# Designing an antibody against a DUF4277 domain-containing protein

The target is a DUF4277 domain-containing protein from Cyanophyceae: MAHLPQQIISERIDDVVLLLEVMKKMGLPEILNQYLPRHWKQEGLDWGWVACIWLSYIISQGDHRKVRVREWVEQRHYTIEQVCGIKIRETDFTDDRLGILLKRLSKPETWK

The starting antibody Fv, numbered sequentially along each chain: VH: EVQLVESGGGLVQPGGSLRLSCAASGFTFSSYPMSWVRQAPGKGLEWVSVIFVKGKTYYADSVKGRFTISRHNSKNTLYLQMNSLRAEDTAVYYCARNGFFFKVWGQGTTVTVSS VL: DIVMTQSPSFLSASVGDRVTITCRASQGFIDEVAWYQQKPGKAPKLLIYADDILHSGVPSRFSGSGSGTEFTLTISSLQPEDFATYYCQQNDEKPTFTFGQGTKLEIK

The two are predicted to dock like this:
């Protein structure tokens, strides 16, 4: 006898599936990871996926000032995980995490 | 409101043991790595130990083998078991929520190791 | 191991002054530096992370800068409540979390 919780999760998809599938097919997360390696202190999503999902938000919403990236990801949590084959933690898209990503992308040392 | 509250500090003789606790509230405790950071009287800050979400632990060399960090996620509580205490372990011990930096700190609990 | 060395260790300044505290790493990496303020008897408080990003609720008179091996914290117009000890912190692989030795700021 299986004891499965019956839970129906409905998510707004928008264009997220198409955007993420294109980026995945391009190998963009893996390329970015070569330049943005994880430290041993860092748990959670690889920087390449954080960047790609954030870029998908920007493309999808057009105006990132109105909706926080974290909230947008939460509303599409299951869809993003399934499309990308990843696990998203509650803390992967905090303002702190996104701020650090932007800083690292801006440093000349990151690119060689 | 995000809060960390330490307890369990006190006076202990060299070679003794003490267990510190840190009660967390106002956030999803199980989602964050947690650290202990200490500060000897008149000295700077020294990181002591971290426990990660998946349970992996790390220690500063000065405490390795003597201190054990642990957590109980359903109780929202972080622990530091301190054994074989030395005079140089005398400090205020802070509980801190980990990330790349320490955004949330407790008030600290004082441990004094003295004969 | 990366050693973080702050200068000066002690600084005396007047209200309204511009003050600068420097933190030098023994080697430079892509890693981030954070700055903390600690008042006597209180826990440290985060001011700046990722070299130059102000933490929420921190007054705009605080700013961070630097790269490579040298990082600075600047207070553009010192206020009476800024009397404290300031620490820099690097977030590197070895050692895991290294703090500078601190800079005590006193107001004349």
């Amino acid at each position: 006898m299986a004891h499965l919780p019956q839970q129906i999760i409905s998510e707004r998809i928008d264009d997220v599936v198409l955007l993420l599938e294109v980026m995945k097919k391009m190998g963009l997360p893996e390329i970015l990871n070569q330049y943005l390696p994880r430290h041993w202190k860092q748990e959670g999503l690889d920087w390449g996926w954080v960047a790609c999902i954030w870029l998908s938000y920007i493309i999808s919403q057009g105006d990132h000032r109105k909706v926080r990236v974290r909230e947008w990801v939460e509303q599409r949590h299951y869809t993003i995980e399934q499309v990308c084959g990843i696990k998203i933690r509650e803390t992967d898209f905090t303002d702190d995490r996104l701020g650090i990503l932007l800083k690292r992308l801006s440093k000349p040392e990151t690119w060689k | 409101e995000v809060q960390l509250v330490e307890s369990g500090g006190g006076l202990v003789q060299p070679g003794g043991s003490l267990r510190l606790s840190c009660a967390a509230s106002g956030f999803t405790f199980s989602s964050y790595p947690m650290s202990w950071v200490r500060q000897a009287p008149g000295k700077g800050l020294e990181w002591v130990s971290v426990i990660f979400v998946k349970g992996k632990t790390y220690y500063a060399d000065s405490v390795k083998g003597r201190f054990t960090i642990s957590r109980h996620n359903s109780k929202n509580t972080l622990y530091l078991q301190m054994n074989s205490l030395r005079a140089e372990d005398t400090a205020v011990y802070y509980c801190a929520r980990n990330g790349f930096f320490f955004k949330v700190w407790g008030q600290g609990t004082t441990v004094t190791v003295s004969s | 191991d990366i050693v973080m060395t702050q200068s000066p260790s002690f600084l005396s300044a007047s209200v309204g002054d511009r003050v600068t505290i420097t933190c030098r790493a023994s080697q430079g990496f892509i890693d981030e530096v954070a700055w903390y303020q600690q008042k006597p008897g209180k826990a440290p408080k985060l001011l700046i992370y990722a070299d130059d990003i102000l933490h929420s609720g921190v007054p705009s008179r605080f700013s961070g800068s630097g790269s490579g091996t040298e990082f600075t914290l600047t207070i553009s117009s010192l206020q009476p409540e800024d009397f404290a000890t300031y620490y820099c912190q690097q977030n590197d692989e070895k050692p895991t979390f290294t703090f500078g030795q601190g800079t005590k700021l006193e107001i004349k």

All structures and binding outcomes here are computed predictions, untested by experiment.

## Heavy-chain F101L

What happens when leucine replaces Phe101 in CDR-H3? The edit is predicted to be tolerated, with no real gain. Phe101 rests against target Ile100, whereas leucine only grazes target Asp96, and light-chain hydrogen bonds to target Lys41 and Lys107 disappear. The ring seems dispensable, but the starting design remains the baseline.

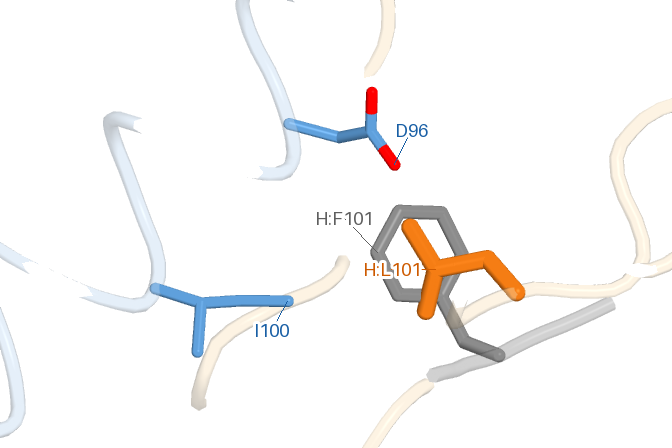
Heavy-chain F101L near target Asp96 and Ile100, with the old side chain gray, the new one orange and target residues blue. Here and below, any dashes link polar atoms that lie close in one sampled model; the description keeps to bonds found in a majority of the models.

## Heavy-chain S31R and light-chain D51R

How does the antibody fare with arginines in CDR-H1 and CDR-L2? Computed binding goes down sharply. In the baseline, heavy-chain Ser31 hydrogen-bonds to target Glu90, and light-chain Asp51 forms a salt bridge with target Lys107. This design cannot be placed reliably on the target, so its contacts are unknown. Repulsion from Lys107 is plausible, but neither edit can be singled out.

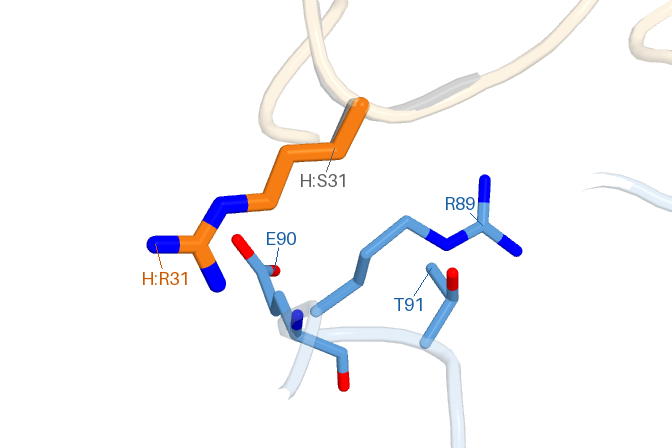
Heavy-chain S31R, laid onto the earlier design's pose, with target Arg89, Glu90 and Thr91.

## Heavy-chain V53T and light-chain N91D

What comes of a hydroxyl in CDR-H2 and a negative charge in CDR-L3? The pair is computed to be favorable. Heavy-chain Thr53 keeps valine's packing and backbone hydrogen bond with target Glu43 and adds a side-chain hydrogen bond. Light-chain Asp91 trades asparagine's hydrogen bonds to target Lys41 for a salt bridge. Both suit their charged partners, so either could be responsible, and both enter the baseline.

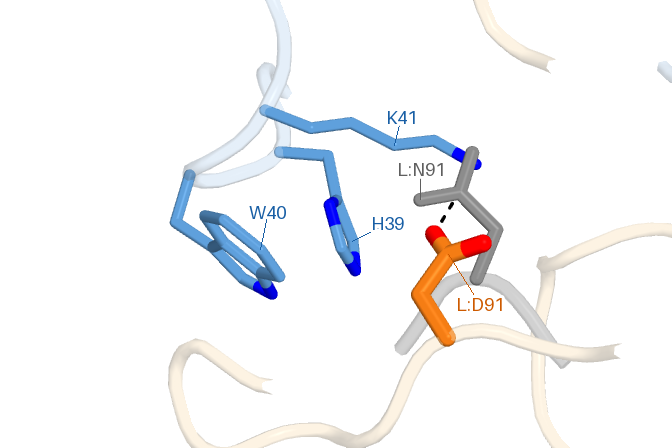
Light-chain N91D with target His39, Trp40 and Lys41.

## Heavy-chain P33Q

What does glutamine do in place of Pro33 in CDR-H1? This design is predicted to bind more tightly. Proline hardly reaches target Glu43, while glutamine hydrogen-bonds to it and to the backbone of target Lys41. The flexible amide probably satisfies polar groups that proline cannot. Gln33 is carried forward.

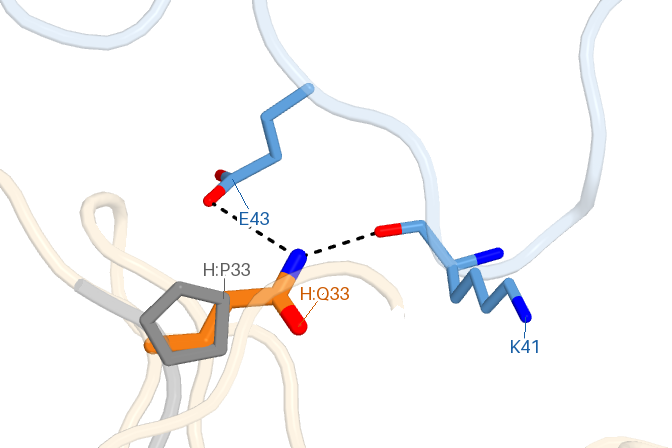
Heavy-chain P33Q with target Lys41 and Glu43.

## Heavy-chain F101L

How does leucine at this CDR-H3 position behave with Gln33, Thr53 and light-chain Asp91 present? Computed binding is essentially unchanged. The side chain leaves target Ile100 and settles against target Asp96, apparently an even trade. The baseline keeps Phe101.

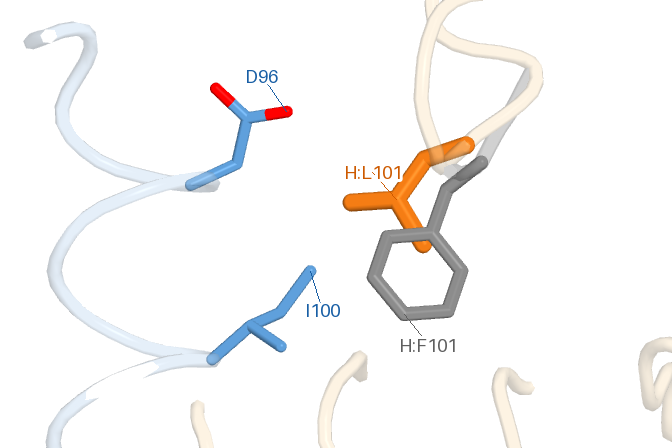
Heavy-chain F101L with target Asp96 and Ile100.

## Heavy-chain G99D

What follows when Gly99 in CDR-H3 becomes aspartate? The edit is predicted to be advantageous. Glycine makes only marginal contact with target Lys41, but aspartate forms a salt bridge with Arg97 on a target helix. Giving that positive charge a partner likely explains the gain, and Asp99 joins the baseline.

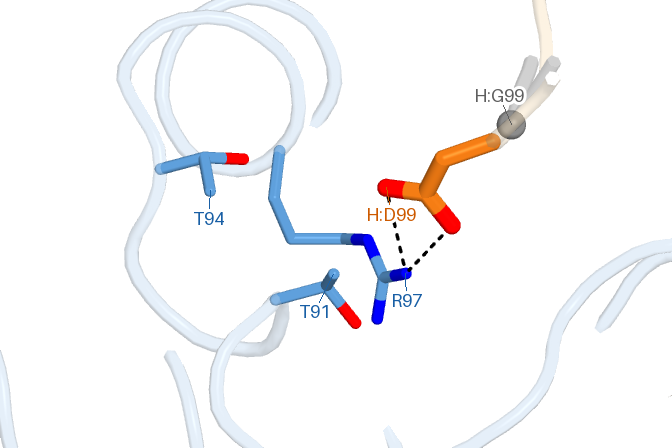
Heavy-chain G99D with target Thr91, Thr94 and Arg97.

## Light-chain D51R and D52V

What is the effect of swapping adjacent CDR-L2 aspartates for arginine and valine? The pair is computed to be strongly unfavorable. Asp52 has a salt bridge with target Lys103, which valine reduces to simple packing. Position 51 only skims target Lys107, before and after. Replacing negative charges with a positive one beside these lysines probably hurts, though each edit's share is unknown.

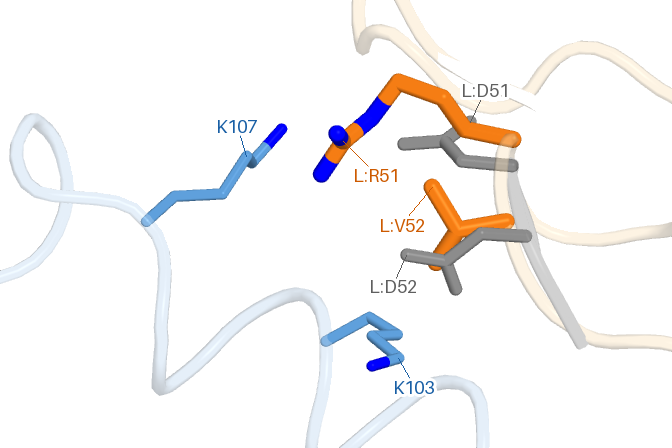
Light-chain D51R and D52V with target Lys103 and Lys107.

## Heavy-chain Q33L

How does leucine compare with Gln33 in CDR-H1? Computed binding goes down. Leucine lies against target Glu43 but cannot reproduce glutamine's hydrogen bonds to that residue and the Lys41 backbone. Light-chain Asp31 also loses a salt bridge to target Lys41. Similar size without polarity appears insufficient, so Gln33 stays.

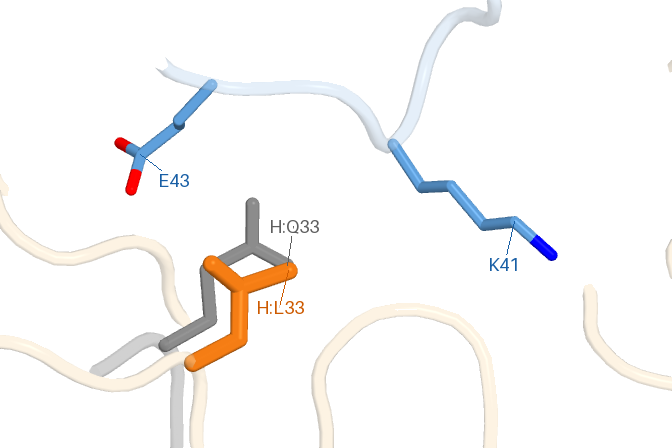
Heavy-chain Q33L with target Lys41 and Glu43.

## Heavy-chain D99G and light-chain D92N

What if both CDR3 loops give up an aspartate? The design is predicted to bind more weakly. Heavy-chain Gly99 loses the salt bridge with target Arg97. Light-chain Asn92 keeps a backbone hydrogen bond to target Trp40 but drops the one to His39. The earlier G99D result suggests that the missing bridge contributes, while the effect of D92N alone is unknown.

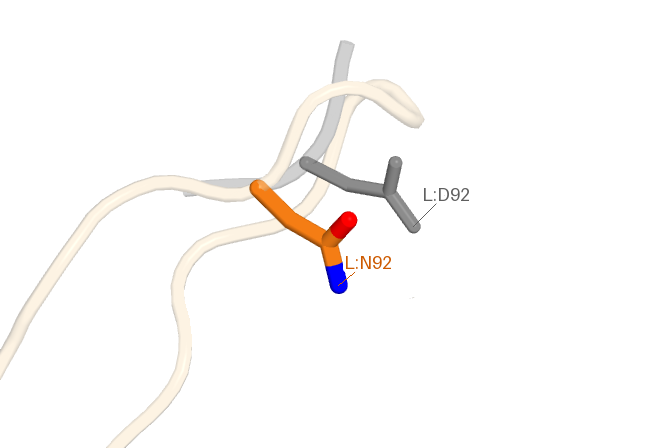
Light-chain D92N, with no target residue close enough to be drawn.

## Heavy-chain D99Y and F101W

How do larger aromatic side chains fare in CDR-H3? Together they are predicted to be severely damaging. Tyr99 leans on target Arg97 and hydrogen-bonds to the target's Glu43 backbone, but the salt bridge is gone. Trp101 contacts target Ile100, as phenylalanine does. Lost charge pairing and added bulk are both possible causes, and neither edit is kept.

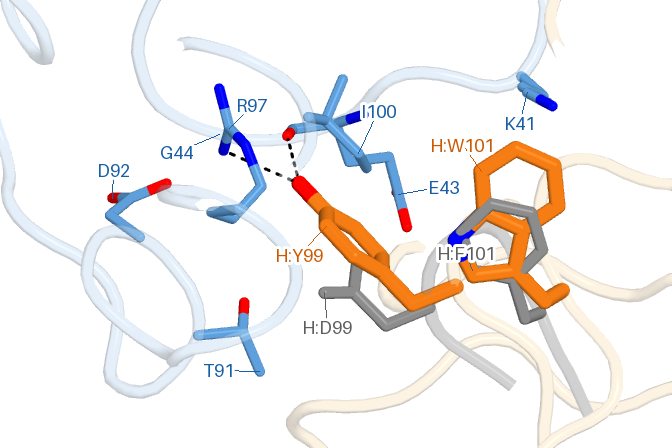
Heavy-chain D99Y and F101W amid target residues including Glu43, Arg97 and Ile100.

## Heavy-chain F101W

What does this CDR-H3 tryptophan do by itself? It is computed to be unfavorable, though less so than when paired with D99Y, which suggests that tyrosine adds its own cost. Tryptophan keeps target Ile100 and also reaches Asp96, so the contacts do not explain the decline. Since leucine is tolerated, the site may have a size limit.

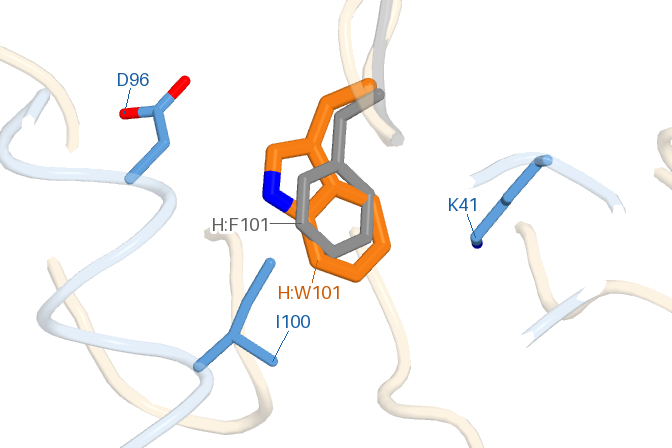
Heavy-chain F101W with target Lys41, Asp96 and Ile100.

## Heavy-chain F101L

What does leucine do here with Asp99 in the same loop? The edit is again predicted to be tolerated. Contact shifts from target Ile100 to Asp96. Elsewhere, heavy-chain Tyr32 gains a hydrogen bond to target Glu90, while heavy-chain Asp99 sits close to the like-charged Asp96. These changes may offset one another, and the baseline is unchanged.

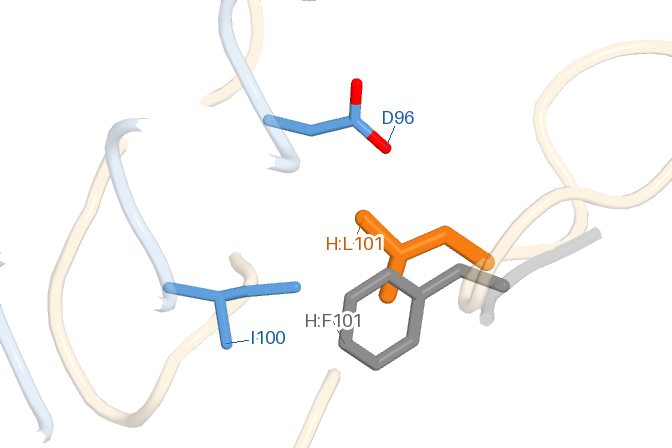
Heavy-chain F101L beside target Asp96 and Ile100.

## Light-chain D52F

How does phenylalanine compare with Asp52 in CDR-L2? Computed binding goes down. The ring rests on target Lys103 where aspartate forms a salt bridge. Light-chain Asp51 takes over that pairing, apparently without making up the loss. Together with the D52V design, this suggests that charge serves better here than nonpolar contact.

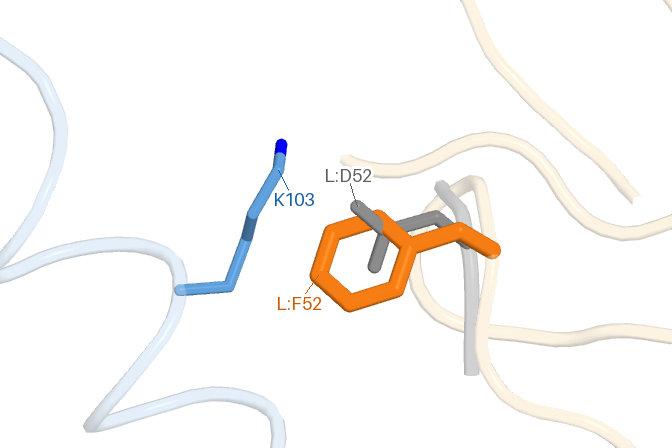
Light-chain D52F with target Lys103.

## Heavy-chain F52W

What results from enlarging Phe52 in CDR-H2 to tryptophan? The design is predicted to bind more weakly. Phenylalanine lies across target Trp40, Lys41 and Glu43, whereas tryptophan keeps the latter two and loses Trp40. The larger ring probably fits this loop less well, so Phe52 is retained.

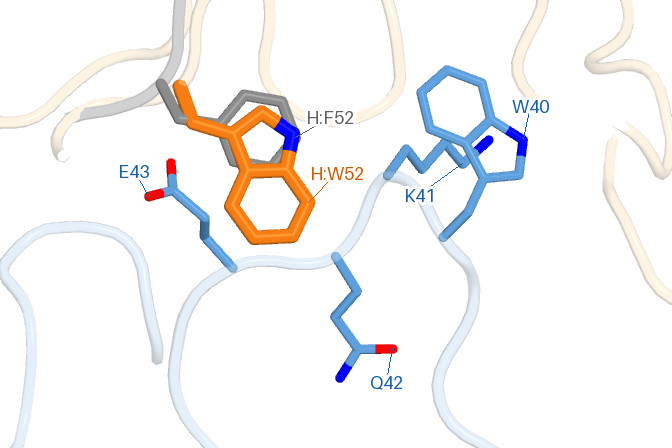
Heavy-chain F52W with target Trp40, Lys41, Gln42 and Glu43.

## Heavy-chain D99Q

What happens when glutamine replaces Asp99 in CDR-H3? The edit is computed to be unfavorable. Glutamine hydrogen-bonds to the backbone of target Thr91 instead of pairing with Arg97, and heavy-chain Lys103 loses its salt bridge to target Asp96. Glycine, tyrosine and glutamine all lack aspartate's charge, which is likely what matters here.

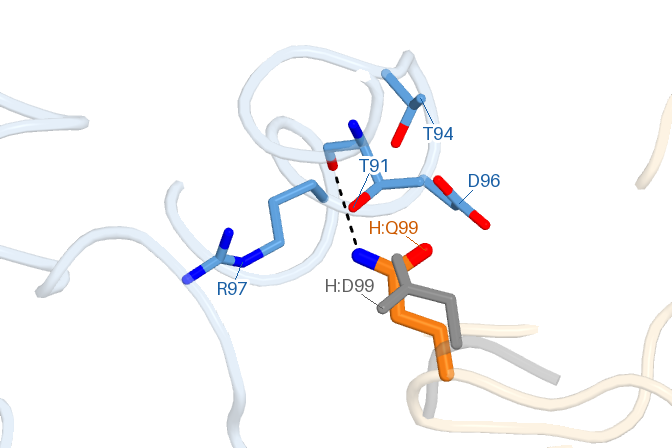
Heavy-chain D99Q with target Thr91, Thr94, Asp96 and Arg97.

## Heavy-chain Q33Y

How does tyrosine perform in place of Gln33 in CDR-H1? It is predicted to be damaging. Tyrosine hydrogen-bonds to target Arg97 and the backbones of Lys41 and Glu43, but loses glutamine's bond to the Glu43 side chain. Light-chain Asp31 loses its bridge to Lys41, and heavy-chain Asp99 lies near target Asp96. The ring may disturb its neighbors more than its own contacts repay.

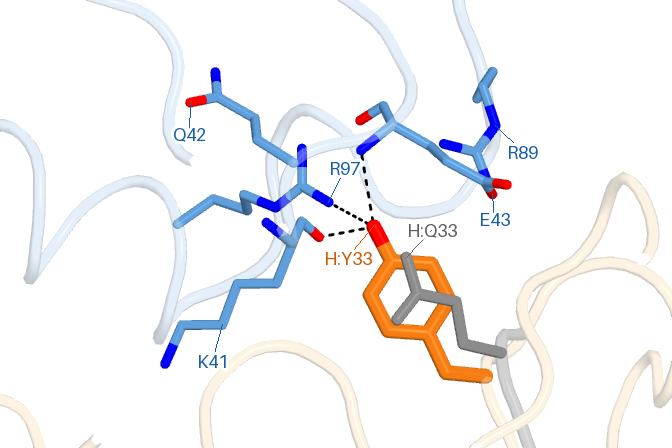
Heavy-chain Q33Y with target residues including Lys41, Glu43 and Arg97.

## Heavy-chain F52L and light-chain F97D

What if phenylalanines in CDR-H2 and CDR-L3 become leucine and aspartate? The design is predicted to bind far more weakly. Both rings contact target Trp40 and Lys41 in the baseline. Heavy-chain Leu52 reaches only target Glu43, and light-chain Asp97 forms a salt bridge with Lys41 but leaves Trp40. Losing this aromatic cover probably outweighs the new bridge, although the edits cannot be separated.

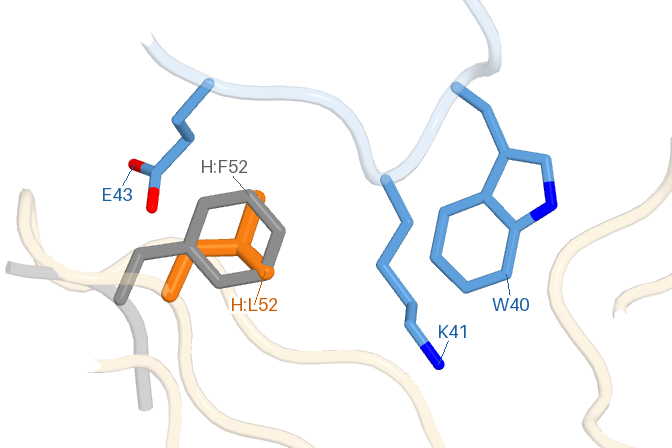
Heavy-chain F52L with target Trp40, Lys41 and Glu43.

## Heavy-chain F52D and light-chain E93F

What comes of aspartate in CDR-H2 together with phenylalanine in CDR-L3? Computed binding goes down. Heavy-chain Asp52 gives up target Trp40 and Lys41 and puts a negative charge beside Glu43. Light-chain Glu93 only brushes Trp40, and phenylalanine finds no lasting contact. Position 52 is the likelier cause, though this pair does not prove it, and the baseline stands.

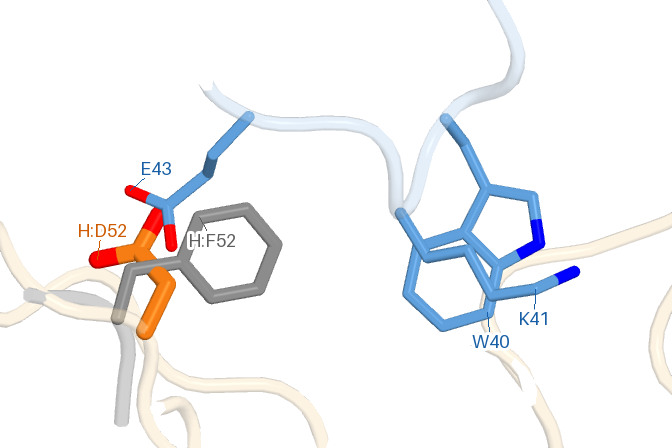
Heavy-chain F52D with target Trp40, Lys41 and Glu43.

## The best design

The best design carries heavy-chain P33Q, V53T and G99D with light-chain N91D. It has a confidently modelled interface and is predicted to bind much more tightly than the starting antibody.

Its sequence: VH: EVQLVESGGGLVQPGGSLRLSCAASGFTFSSYQMSWVRQAPGKGLEWVSVIFTKGKTYYADSVKGRFTISRHNSKNTLYLQMNSLRAEDTAVYYCARNDFFFKVWGQGTTVTVSS VL: DIVMTQSPSFLSASVGDRVTITCRASQGFIDEVAWYQQKPGKAPKLLIYADDILHSGVPSRFSGSGSGTEFTLTISSLQPEDFATYYCQQDDEKPTFTFGQGTKLEIK

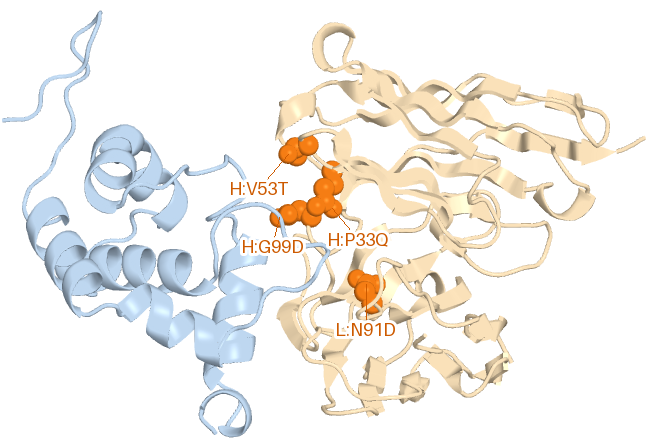
The whole final complex, with the target pale blue, the antibody pale orange and side chains that differ from the start as orange spheres.

## What this target wants from a binder

On the target loop from His39 to Glu43, the predictions favor aromatic cover alongside compact polar groups. Heavy-chain Phe52 and Tyr58 and light-chain Phe97 cover Trp40, and every replacement tried for Phe52 loses that contact. Heavy-chain Gln33 bonds to Glu43 and the Lys41 backbone, and is preferred over proline, leucine and tyrosine. Heavy-chain Thr53 at Glu43 and light-chain Asp91 at Lys41 are favored as a pair.

Along the target helix from Asp96 to Arg104, the predictions favor matched charges. The best support is for heavy-chain Asp99 against Arg97 and light-chain Asp52 against Lys103. Light-chain Glu32 pairs with Arg104 and heavy-chain Lys103 with Asp96, though neither is varied. Heavy-chain Phe100, also unvaried, spans loop and helix, while heavy-chain position 101 accepts phenylalanine or leucine.

The predictions argue against enlarging heavy-chain positions 33, 52 and 101, uncovering target Trp40, and removing the acids that face Arg97 and Lys103. Arginine at light-chain position 51 is also suspect, although it appears only in paired edits. Across these designs, extra contacts do not ensure better computed binding when size or charge is mismatched.